# Tuning an antibody against a stress-response A/B barrel protein

The starting design is an antibody Fv that sits across helices and neighboring loops of a stress-response A/B barrel domain-containing protein from Eubacteriales. None of these binders has been made or assayed, so every structure and outcome is computed.

Target sequence: MVKHLVMWNFREDFPEEKKEEMAKEADARLKALVGQIKGLTYAEMKRNRLPGSSRDLLLVSELETVEDLEAYQTHPLHVAVANEVIKPAACDRVCFDYEM

Starting design: VH: EVQLLESGGGLVQPGGSLRLSCAASGFTFSSYGMSWVRQAPGKGLEWVSSIDQGGDATYYADSVKGRFTISRDNSKNTLYLQMNSLRAEDTAVYYCARDDYMNPNGEFDDDVWGQGTTVTVSS VL: QAVLTQPASLSASPGASASLTCTLRSGFSVSLRIIYWYQQKPGSPPQYLLRYFMVSYKQQGSGVPSRFSGSKDASANAGILLISGLQSEDEADYYCMIAHIAVQVFGGGTKLTVL

Computed backbone of the complex, before any changes:
């Protein structure tokens, strides 16, 4: 079991009034991938709601194996979410992966 | 120079089959998703099908599901569209296109389109 | 109801500007979509012009003159292609497109006439 964590900030010029809508769309589309991508067992996008966080957005995901994680990152359904929703609105990407 | 050249169009009776090919050059073909887009005479553009870089994931418009099959041969830098059970409404110019929106880690690249190949379905 | 709506035609004078709209159906937000634009001249394949999400996330096609630009009108839920300094060779059909759930959706196209 591999945990895949990714964080971003919103781009500086992304409209404040659209941030909640973007995070909800990303969350819904990432959740929909569970059961459609081999080895993807959990996905969730969280928006920062507490002071002190250094990032605005967090993806929490789980995959069965390291090989599944590697395939997931280039999977067309995942790439569609990344390119259509996340990359246009977000920047300063950091990633942390670990085995459980 | 990036180039896409379609071939395999022609005249076919309803219910017939054709196989379209798209020869790619000037870029690393296996790094890009590819699409077929068609245009009926006097009409607008209609997306038909897409395929990922490795040929593992395929997507189809509802109007062609079950009848058309997209495939690729990365060793030959060639994209294919197998069209079965053809109907009059499939009459169009078929364009091959290189997709950028499936590139997870690349910089922006231009969309690139071929010159098209004509399919006419007529009794 | 069509996902993307474009006016069927638009006319403008040489040297003027043309503003081509691409309106998203209710339920889609233009602020959350990359809008792609294509030009097609009679007898030719479509040519990629540009894509626009916002000022910090956009791309001009190679060799596309800077007088072509993208923007959005959030109140109209529409993408906009602006063509300034219109020339006779700008007479063409113009299509917008969005990618949605890994599929492409095209607008119906706008025929631009330069009079």
């Amino acid at each position: 079991m591999v945990k895949h964590l990714v964080m971003w900030n919103f781009r500086e010029d992304f409209p404040e009034e659209k941030k909640e809508e973007m995070a909800k769309e990303a969350d819904a589309r990432l959740k929909a991938l569970v059961g459609q991508i081999k080895g993807l067992t959990y996905a969730e996008m969280k928006r920062n709601r507490l002071p002190g966080s250094s990032r605005d957005l967090l993806l929490v995901s789980e995959l069965e194996t390291v090989e599944d994680l590697e395939a997931y990152q280039t999977h067309p359904l995942h790439v569609a979410v990344a390119n259509e929703v996340i990359k246009p609105a977000a920047c300063d990407r950091v990633c942390f992966d670990y085995e459980m | 120079e990036v180039q896409l050249l379609e071939s395999g169009g022609g005249l076919v009776q309803p219910g017939g089959s054709l196989r379209l090919s798209c020869a790619a050059s000037g870029f690393t073909f296996s790094s890009y998703g590819m699409s077929w887009v068609r245009q009926a005479p006097g009409k607008g553009l209609e997306w038909v099908s897409s395929i990922d870089q490795g040929g593992d994931a395929t997507y189809y418009a509802d109007s062609v599901k079950g009848r058309f099959t997209i495939s690729r041969d990365n060793s030959k830098n060639t994209l294919y569209l197998q069209m079965n059970s053809l109907r009059a409404e499939d009459t169009a110019v078929y364009y091959c296109a290189r997709d950028d929106y499936m590139n997870p880690n690349g910089e922006f690249d231009d969309d690139v389109w071929g010159q098209g190949t004509t399919v006419t379905v007529s009794s | 109801q069509a996902v993307l709506t474009q006016p069927a035609s638009l006319s403008a004078s040489p040297g003027a500007s043309a503003s081509l709209t691409c309106t998203l159906r209710s339920g889609f937000s233009v602020s959350l979509r990359i809008i792609y634009w294509y030009q097609q001249k009679p007898g030719s394949p479509p040519q990629y012009l540009l894509r626009y999400f916002m000022v910090s996330y956009k791309q001009q096609g190679s060799g596309v003159p800077s007088r072509f630009s993208g923007s959005k009108d959030a109140s109209a839920n529409a993408g906009i292609l602006l063509i300034s300094g219109l020339q006779s060779e700008d007479e063409a059909d113009y299509y917008c497109m969005i990618a949605h759930i890994a599929v492409q959706v095209f607008g119906g196209g706008t025929k631009l006439t330069v009079l």

Binder residues carry H: for the heavy chain or L: for the light chain, and target residues have no prefix. Numbering runs sequentially along each chain.

In the heavy chain, CDR-H2 rests on P76 and L77, while the CDR-H3 backbone hydrogen-bonds to N83 and K87. In the light chain, CDR-L1 lies along the helix bearing K18, E21 and E25, CDR-L2 covers the patch around R11, F14 and P88, and CDR-L3 meets E84. Each step edits the parent, meaning the best design so far.

## 1. L:M54W

L:M54, in CDR-L2, lies against R11, D13 and F14. Would a variant with tryptophan here bind less well than the parent?

Yes, it is predicted to bind far less well, and methionine stays. The variant has no reliable placement on the target. A large, rigid ring may not fit against this target loop.

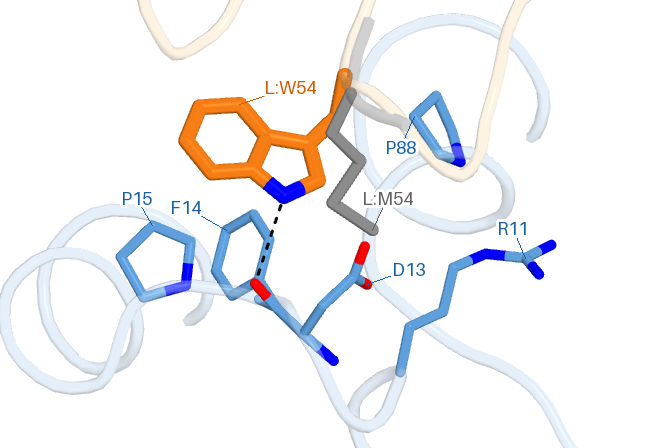
L:M54W near R11, D13 and F14, with the old side chain in gray, the new one in orange and target residues in blue. These views use one predicted model apiece and draw its polar contacts as dashes; a bond that most other predictions lack is treated as absent in the text.

## 2. L:Y57R

L:Y57, also in CDR-L2, rests against R11, K87 and P88. True or false: with arginine here, the binder no longer holds the target as well as the parent?

True; predicted binding falls sharply, and the edit is dropped. The modelled complex is uncertain, but arginine probably gives up ring packing while bringing positive charge close to R11 and K87.

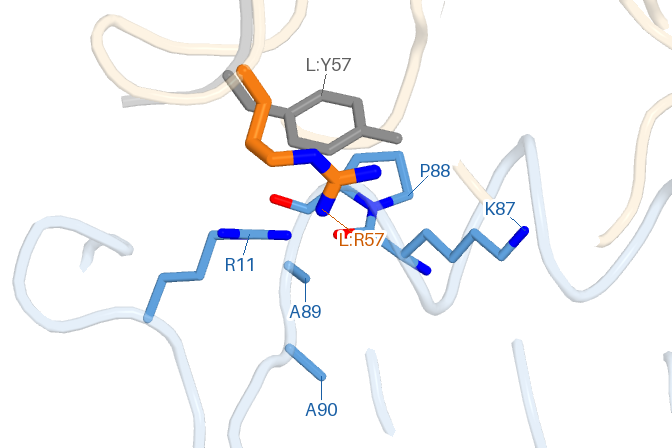
L:Y57R laid onto the parent's pose, beside R11, K87 and P88.

## 3. L:I101N

L:I101, in CDR-L3, makes a backbone hydrogen bond to E84. In what direction, if any, would asparagine move binding?

Upward, by prediction, and this variant becomes the parent. L:N101 keeps the backbone bond and adds a hydrogen bond to R29. Elsewhere, L:S29 gains a hydrogen bond to E21 and L:L32 settles against E25. A bulky hydrophobic side chain probably suits this charged spot poorly, so removing it may matter as much as any new contact.

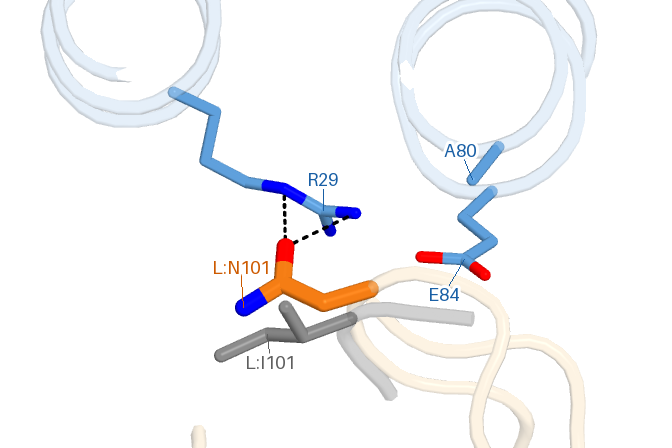
L:I101N with R29, A80 and E84.

## 4. H:M102L

H:M102, in CDR-H3, only grazes P76, V79 and N83. Does the leucine variant outperform the parent at binding?

No, they are predicted to perform alike, and the parent stays. Leucine brushes V79 and N83. Exchanging similar hydrophobic residues likely matters little where contact is so light.

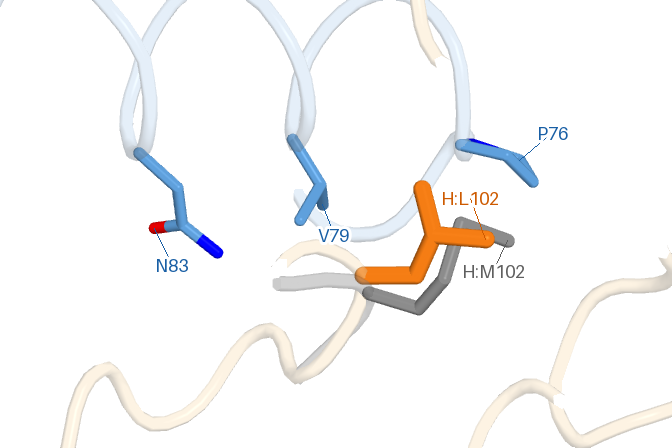
H:M102L with P76, V79 and N83.

## 5. L:Y57Q

Glutamine replaces the tyrosine that lies against R11, K87 and P88. Would this variant bind less well than the parent?

Yes, computed binding is much weaker, so tyrosine remains. No dependable binding geometry emerges. Since glutamine is neutral, the loss suggests that the missing ring matters even without added charge.

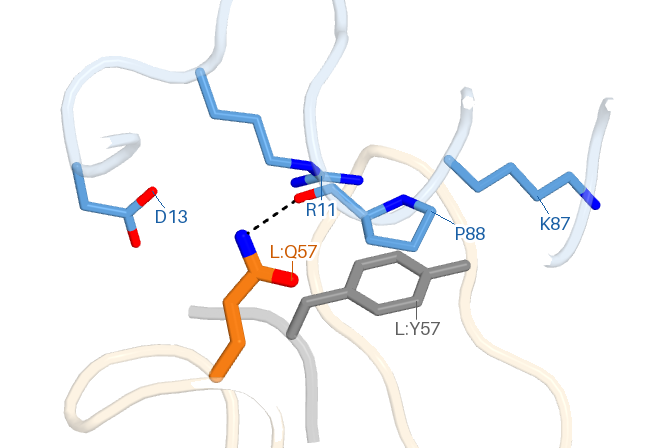
L:Y57Q with R11, D13, K87 and P88.

## 6. L:M54N

Asparagine takes the place of the methionine touching R11, D13 and F14. True or false: the binder now falls short of the parent?

True; it is expected to bind far more weakly and is set aside. Its position on the target is unresolved, leaving no contacts to interpret. Perhaps the amide loses methionine's packing without the right geometry to make up for it.

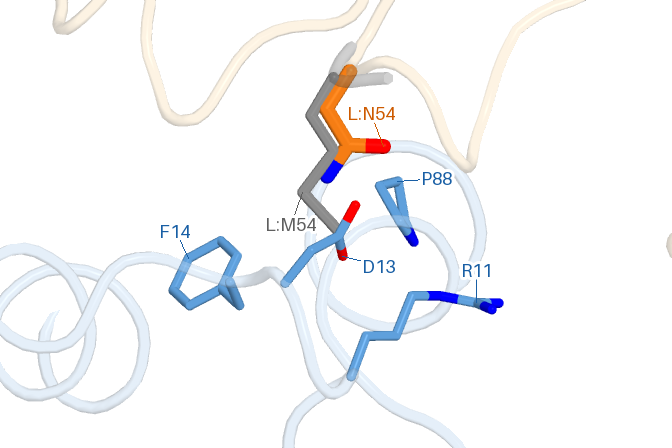
L:M54N with R11, D13, F14 and P88.

## 7. L:I34Y

L:I34, in CDR-L1, sits against P88. Which way, if at all, would tyrosine shift binding?

Steeply downward in the prediction, so isoleucine is kept. The variant cannot be placed with confidence. L:F53 and L:Y57 also gather around P88, and there may be no room for another ring.

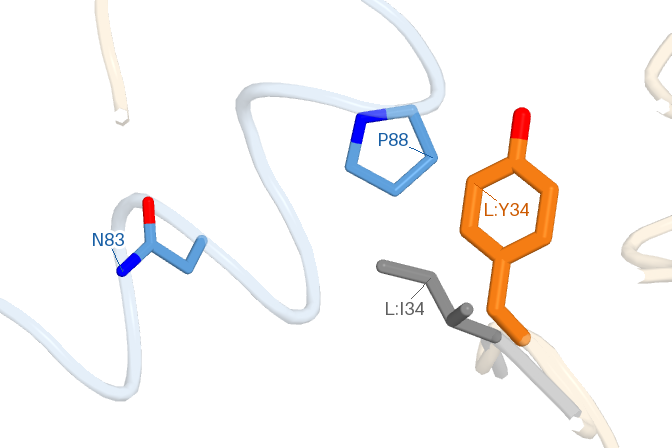
L:I34Y with N83 and P88.

## 8. H:N103M

H:N103, in CDR-H3, forms a backbone hydrogen bond with N83. Does the methionine variant bind better than the parent?

No, their predicted binding is about equal, and the parent is retained. Methionine only skims N83 and K87, and the hydrogen bond is no longer seen. That particular bond appears to be dispensable.

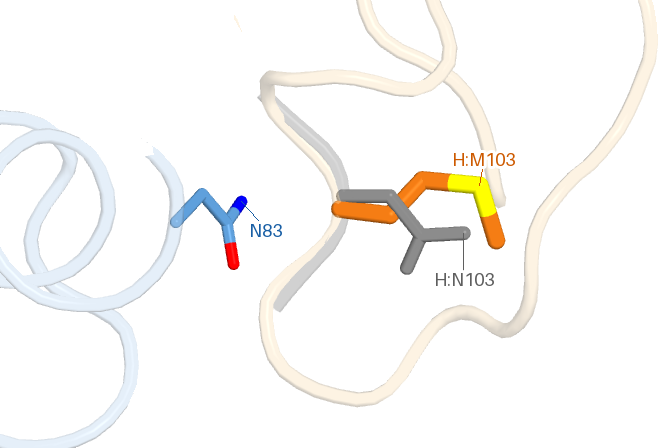
H:N103M beside N83.

## 9. L:Y57W

Tryptophan replaces the tyrosine next to R11, K87 and P88. Would this variant bind less well than the parent?

No, it is modelled to bind about as well, and the parent keeps its tyrosine. Tryptophan contacts the same residues. A flat aromatic face seems to be the useful feature, as it can lie against proline and the long side chains of arginine and lysine.

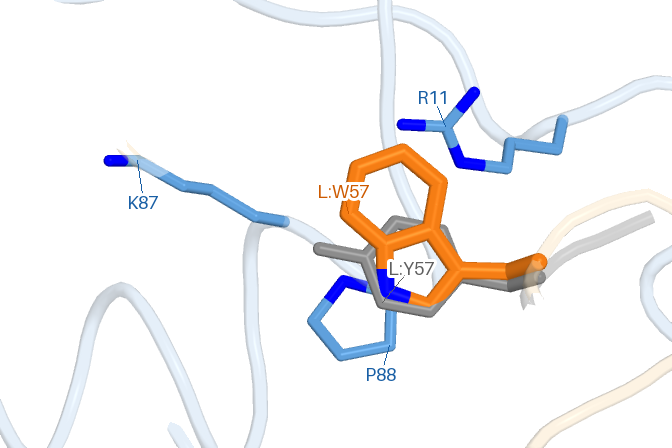
L:Y57W with R11, K87 and P88.

## 10. L:A102K

L:A102, in CDR-L3, has a backbone hydrogen bond to E84. True or false: with lysine here, the binder no longer matches the parent?

True; predicted binding is far poorer, and the edit is discarded. Although E84 offers an opposite charge, no trustworthy complex results. Lysine may be too long and polar for the space near P76, L77 and A80.

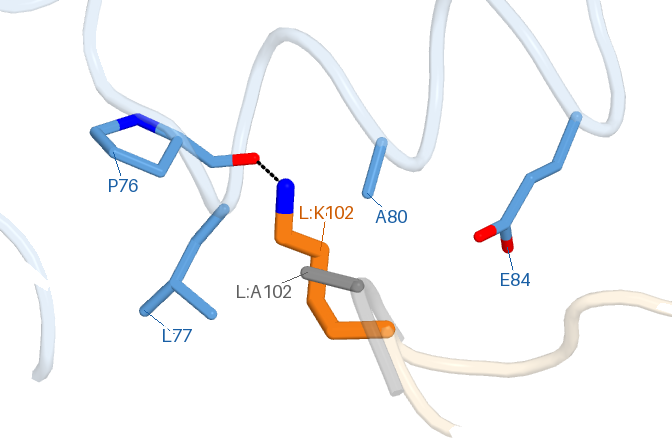
L:A102K with P76, L77, A80 and E84.

## 11. L:F53R

L:F53, in CDR-L2, nestles against F14, P88 and A89. In what direction, if any, would arginine move binding?

Far downward, as computed, so phenylalanine stays. How the variant would sit is unclear. This patch is nonpolar, and it probably cannot compensate for burying a charge.

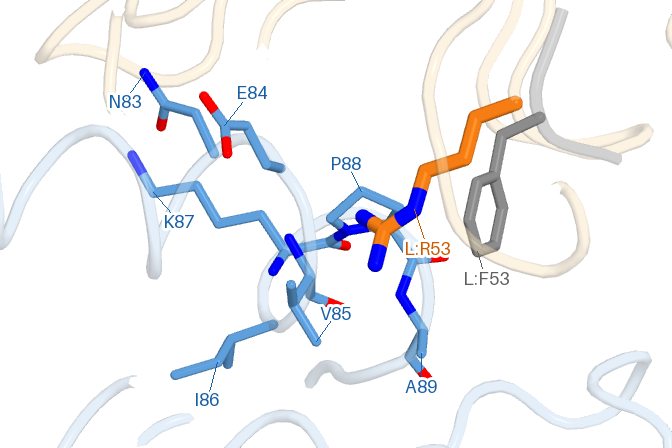
L:F53R laid onto the parent's pose, with the target stretch from N83 to A89.

## 12. L:F53W

The phenylalanine contacting F14, P88 and A89 now becomes tryptophan. Does this variant outperform the parent?

No, it is predicted to underperform by a wide margin and is not kept. It finds no convincing seat on the target. Aromatic character alone is apparently not enough here, and the larger ring may overfill the site.

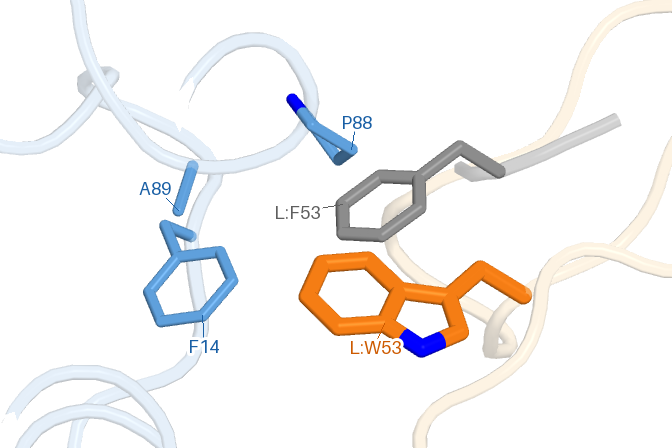
L:F53W with F14, P88 and A89.

## 13. L:Y57I

Isoleucine stands in for the tyrosine against R11, K87 and P88. Would binding be weaker than the parent's?

Yes, far weaker by prediction, and the parent is unchanged. The variant's contacts cannot be read reliably. A short, branched side chain is hydrophobic but probably cannot span the surface that a ring covers.

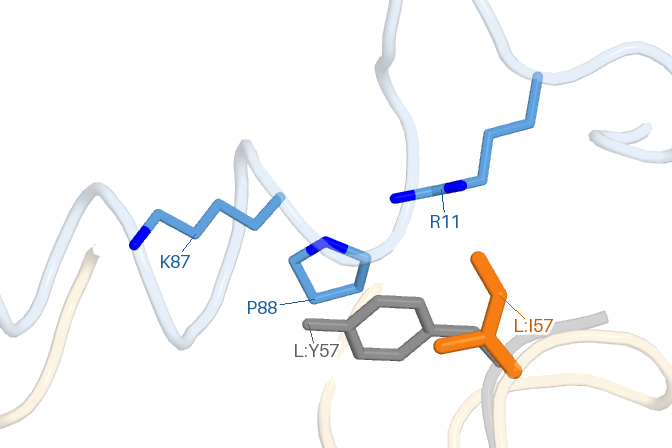
L:Y57I laid onto the parent's pose, near R11, K87 and P88.

## 14. L:Y57L

Leucine replaces the same tyrosine, which meets R11, K87 and P88. True or false: this variant binds less well than the parent?

True; modelled binding drops greatly, and tyrosine stays. The bound arrangement is again uncertain. Moving the branch point does not help, which supports the inference that this position needs an aromatic ring.

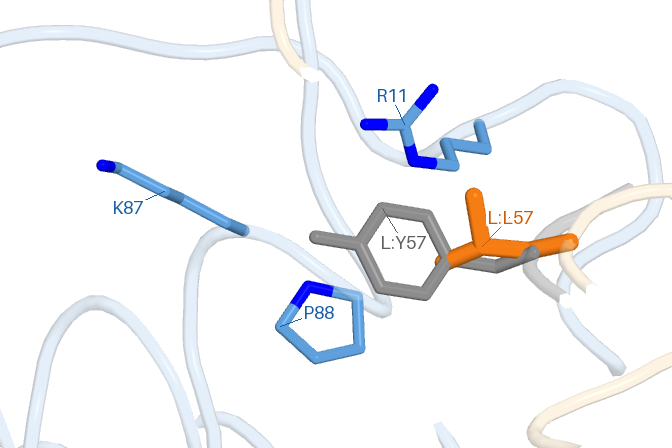
L:Y57L laid onto the parent's pose, with R11, K87 and P88.

## 15. L:M54T

L:M54 leans on R11, D13 and F14. Which way, if at all, would threonine move binding?

Neither way; predicted binding stays put, and methionine is carried forward. Threonine hydrogen-bonds to D13, which may offset the lost packing. Asparagine is also polar yet fares badly, so exact shape seems to count.

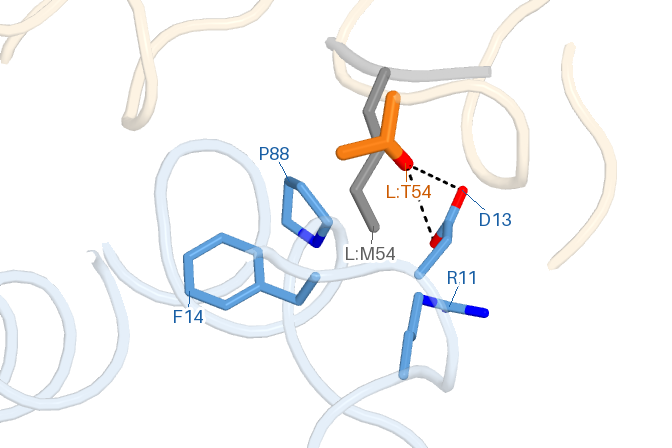
L:M54T with R11, D13, F14 and P88.

## 16. H:A57Y

In the heavy chain, H:A57 of CDR-H2 touches P76. Does a variant with tyrosine here outperform the parent?

Yes, it is predicted to bind better and becomes the parent, with L:I101N still in place. H:Y57 contacts H75 as well as P76. The ring likely helps by covering surface that alanine's methyl group cannot reach.

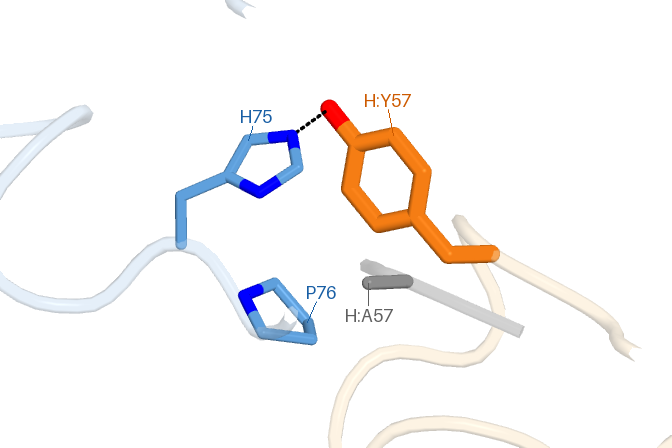
H:A57Y with H75 and P76.

## 17. L:A102V

Valine replaces the CDR-L3 alanine that makes a backbone hydrogen bond to E84. Would this variant bind less well than the parent?

No, computed binding improves, and the edit joins the parent. L:V102 presses against P76, while its bond to E84 is no longer seen. A compact nonpolar group seems to fill space that suits lysine poorly, and the packing may outweigh the lost bond.

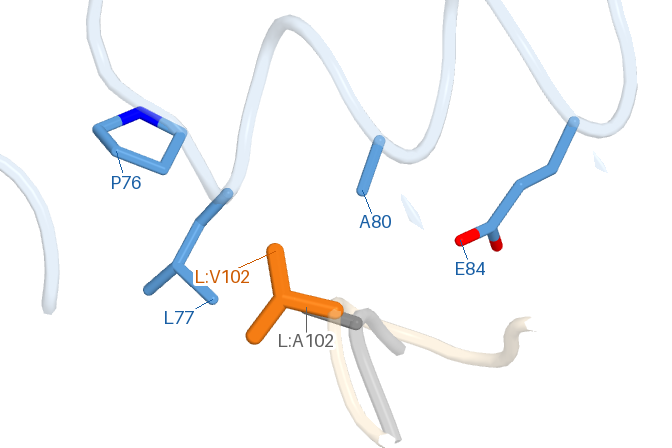
L:A102V with P76, L77, A80 and E84.

## 18. L:N101A

L:N101 hydrogen-bonds to R29 and has a backbone bond to E84. True or false: with alanine here, the binder no longer binds as well as the parent?

False; it is predicted to bind about as well, and the parent keeps asparagine. Alanine retains the E84 bond but loses the one to R29. The gain in step 3 may therefore owe more to removing isoleucine than to bonding with R29, although the parent has changed since then.

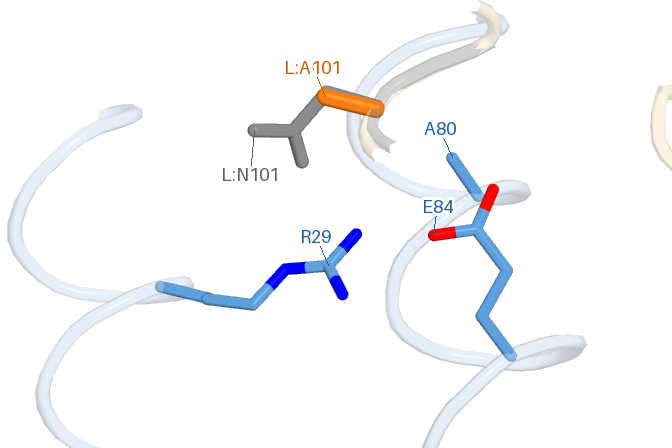
L:N101A with R29, A80 and E84.

## The resulting design

The best design overall is L:I101N + H:A57Y + L:A102V. It is predicted to bind far better than the start, and its interface is modelled with confidence.

Final sequence: VH: EVQLLESGGGLVQPGGSLRLSCAASGFTFSSYGMSWVRQAPGKGLEWVSSIDQGGDYTYYADSVKGRFTISRDNSKNTLYLQMNSLRAEDTAVYYCARDDYMNPNGEFDDDVWGQGTTVTVSS VL: QAVLTQPASLSASPGASASLTCTLRSGFSVSLRIIYWYQQKPGSPPQYLLRYFMVSYKQQGSGVPSRFSGSKDASANAGILLISGLQSEDEADYYCMIAHNVVQVFGGGTKLTVL

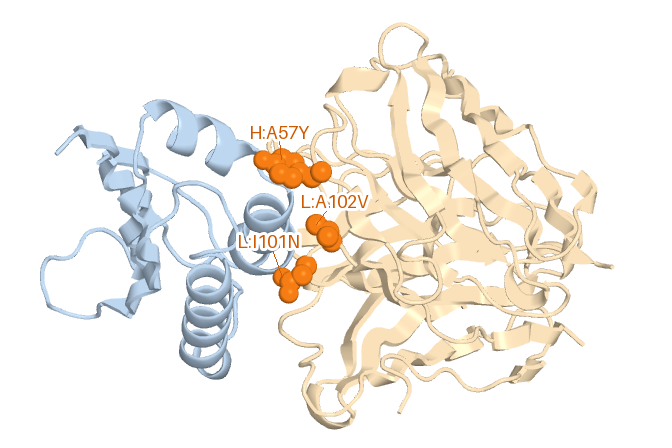
The whole final complex, with the target in pale blue, the binder in pale orange and the side chains of L:I101N + H:A57Y + L:A102V as orange spheres.

## What this target wants from a binder

The predictions favor a close fit around R11, F14 and P88. L:57 needs an aromatic ring, either tyrosine or tryptophan. Among the residues tried, L:53 does best with phenylalanine and L:34 with isoleucine, while L:54 accepts methionine or threonine.

Around P76, the predictions favor added packing, with tyrosine at H:57 and valine at L:102 joining H:D52 and H:Y59. Near R29 and E84, they favor a small residue at L:101, either asparagine or alanine. H:102 and H:103 each tolerate the one replacement tried.

The choices to avoid, on predicted binding, are nonaromatic residues at L:57, larger rings at L:34, L:53 or L:54, asparagine at L:54, and long, positively charged side chains at L:53 or L:102.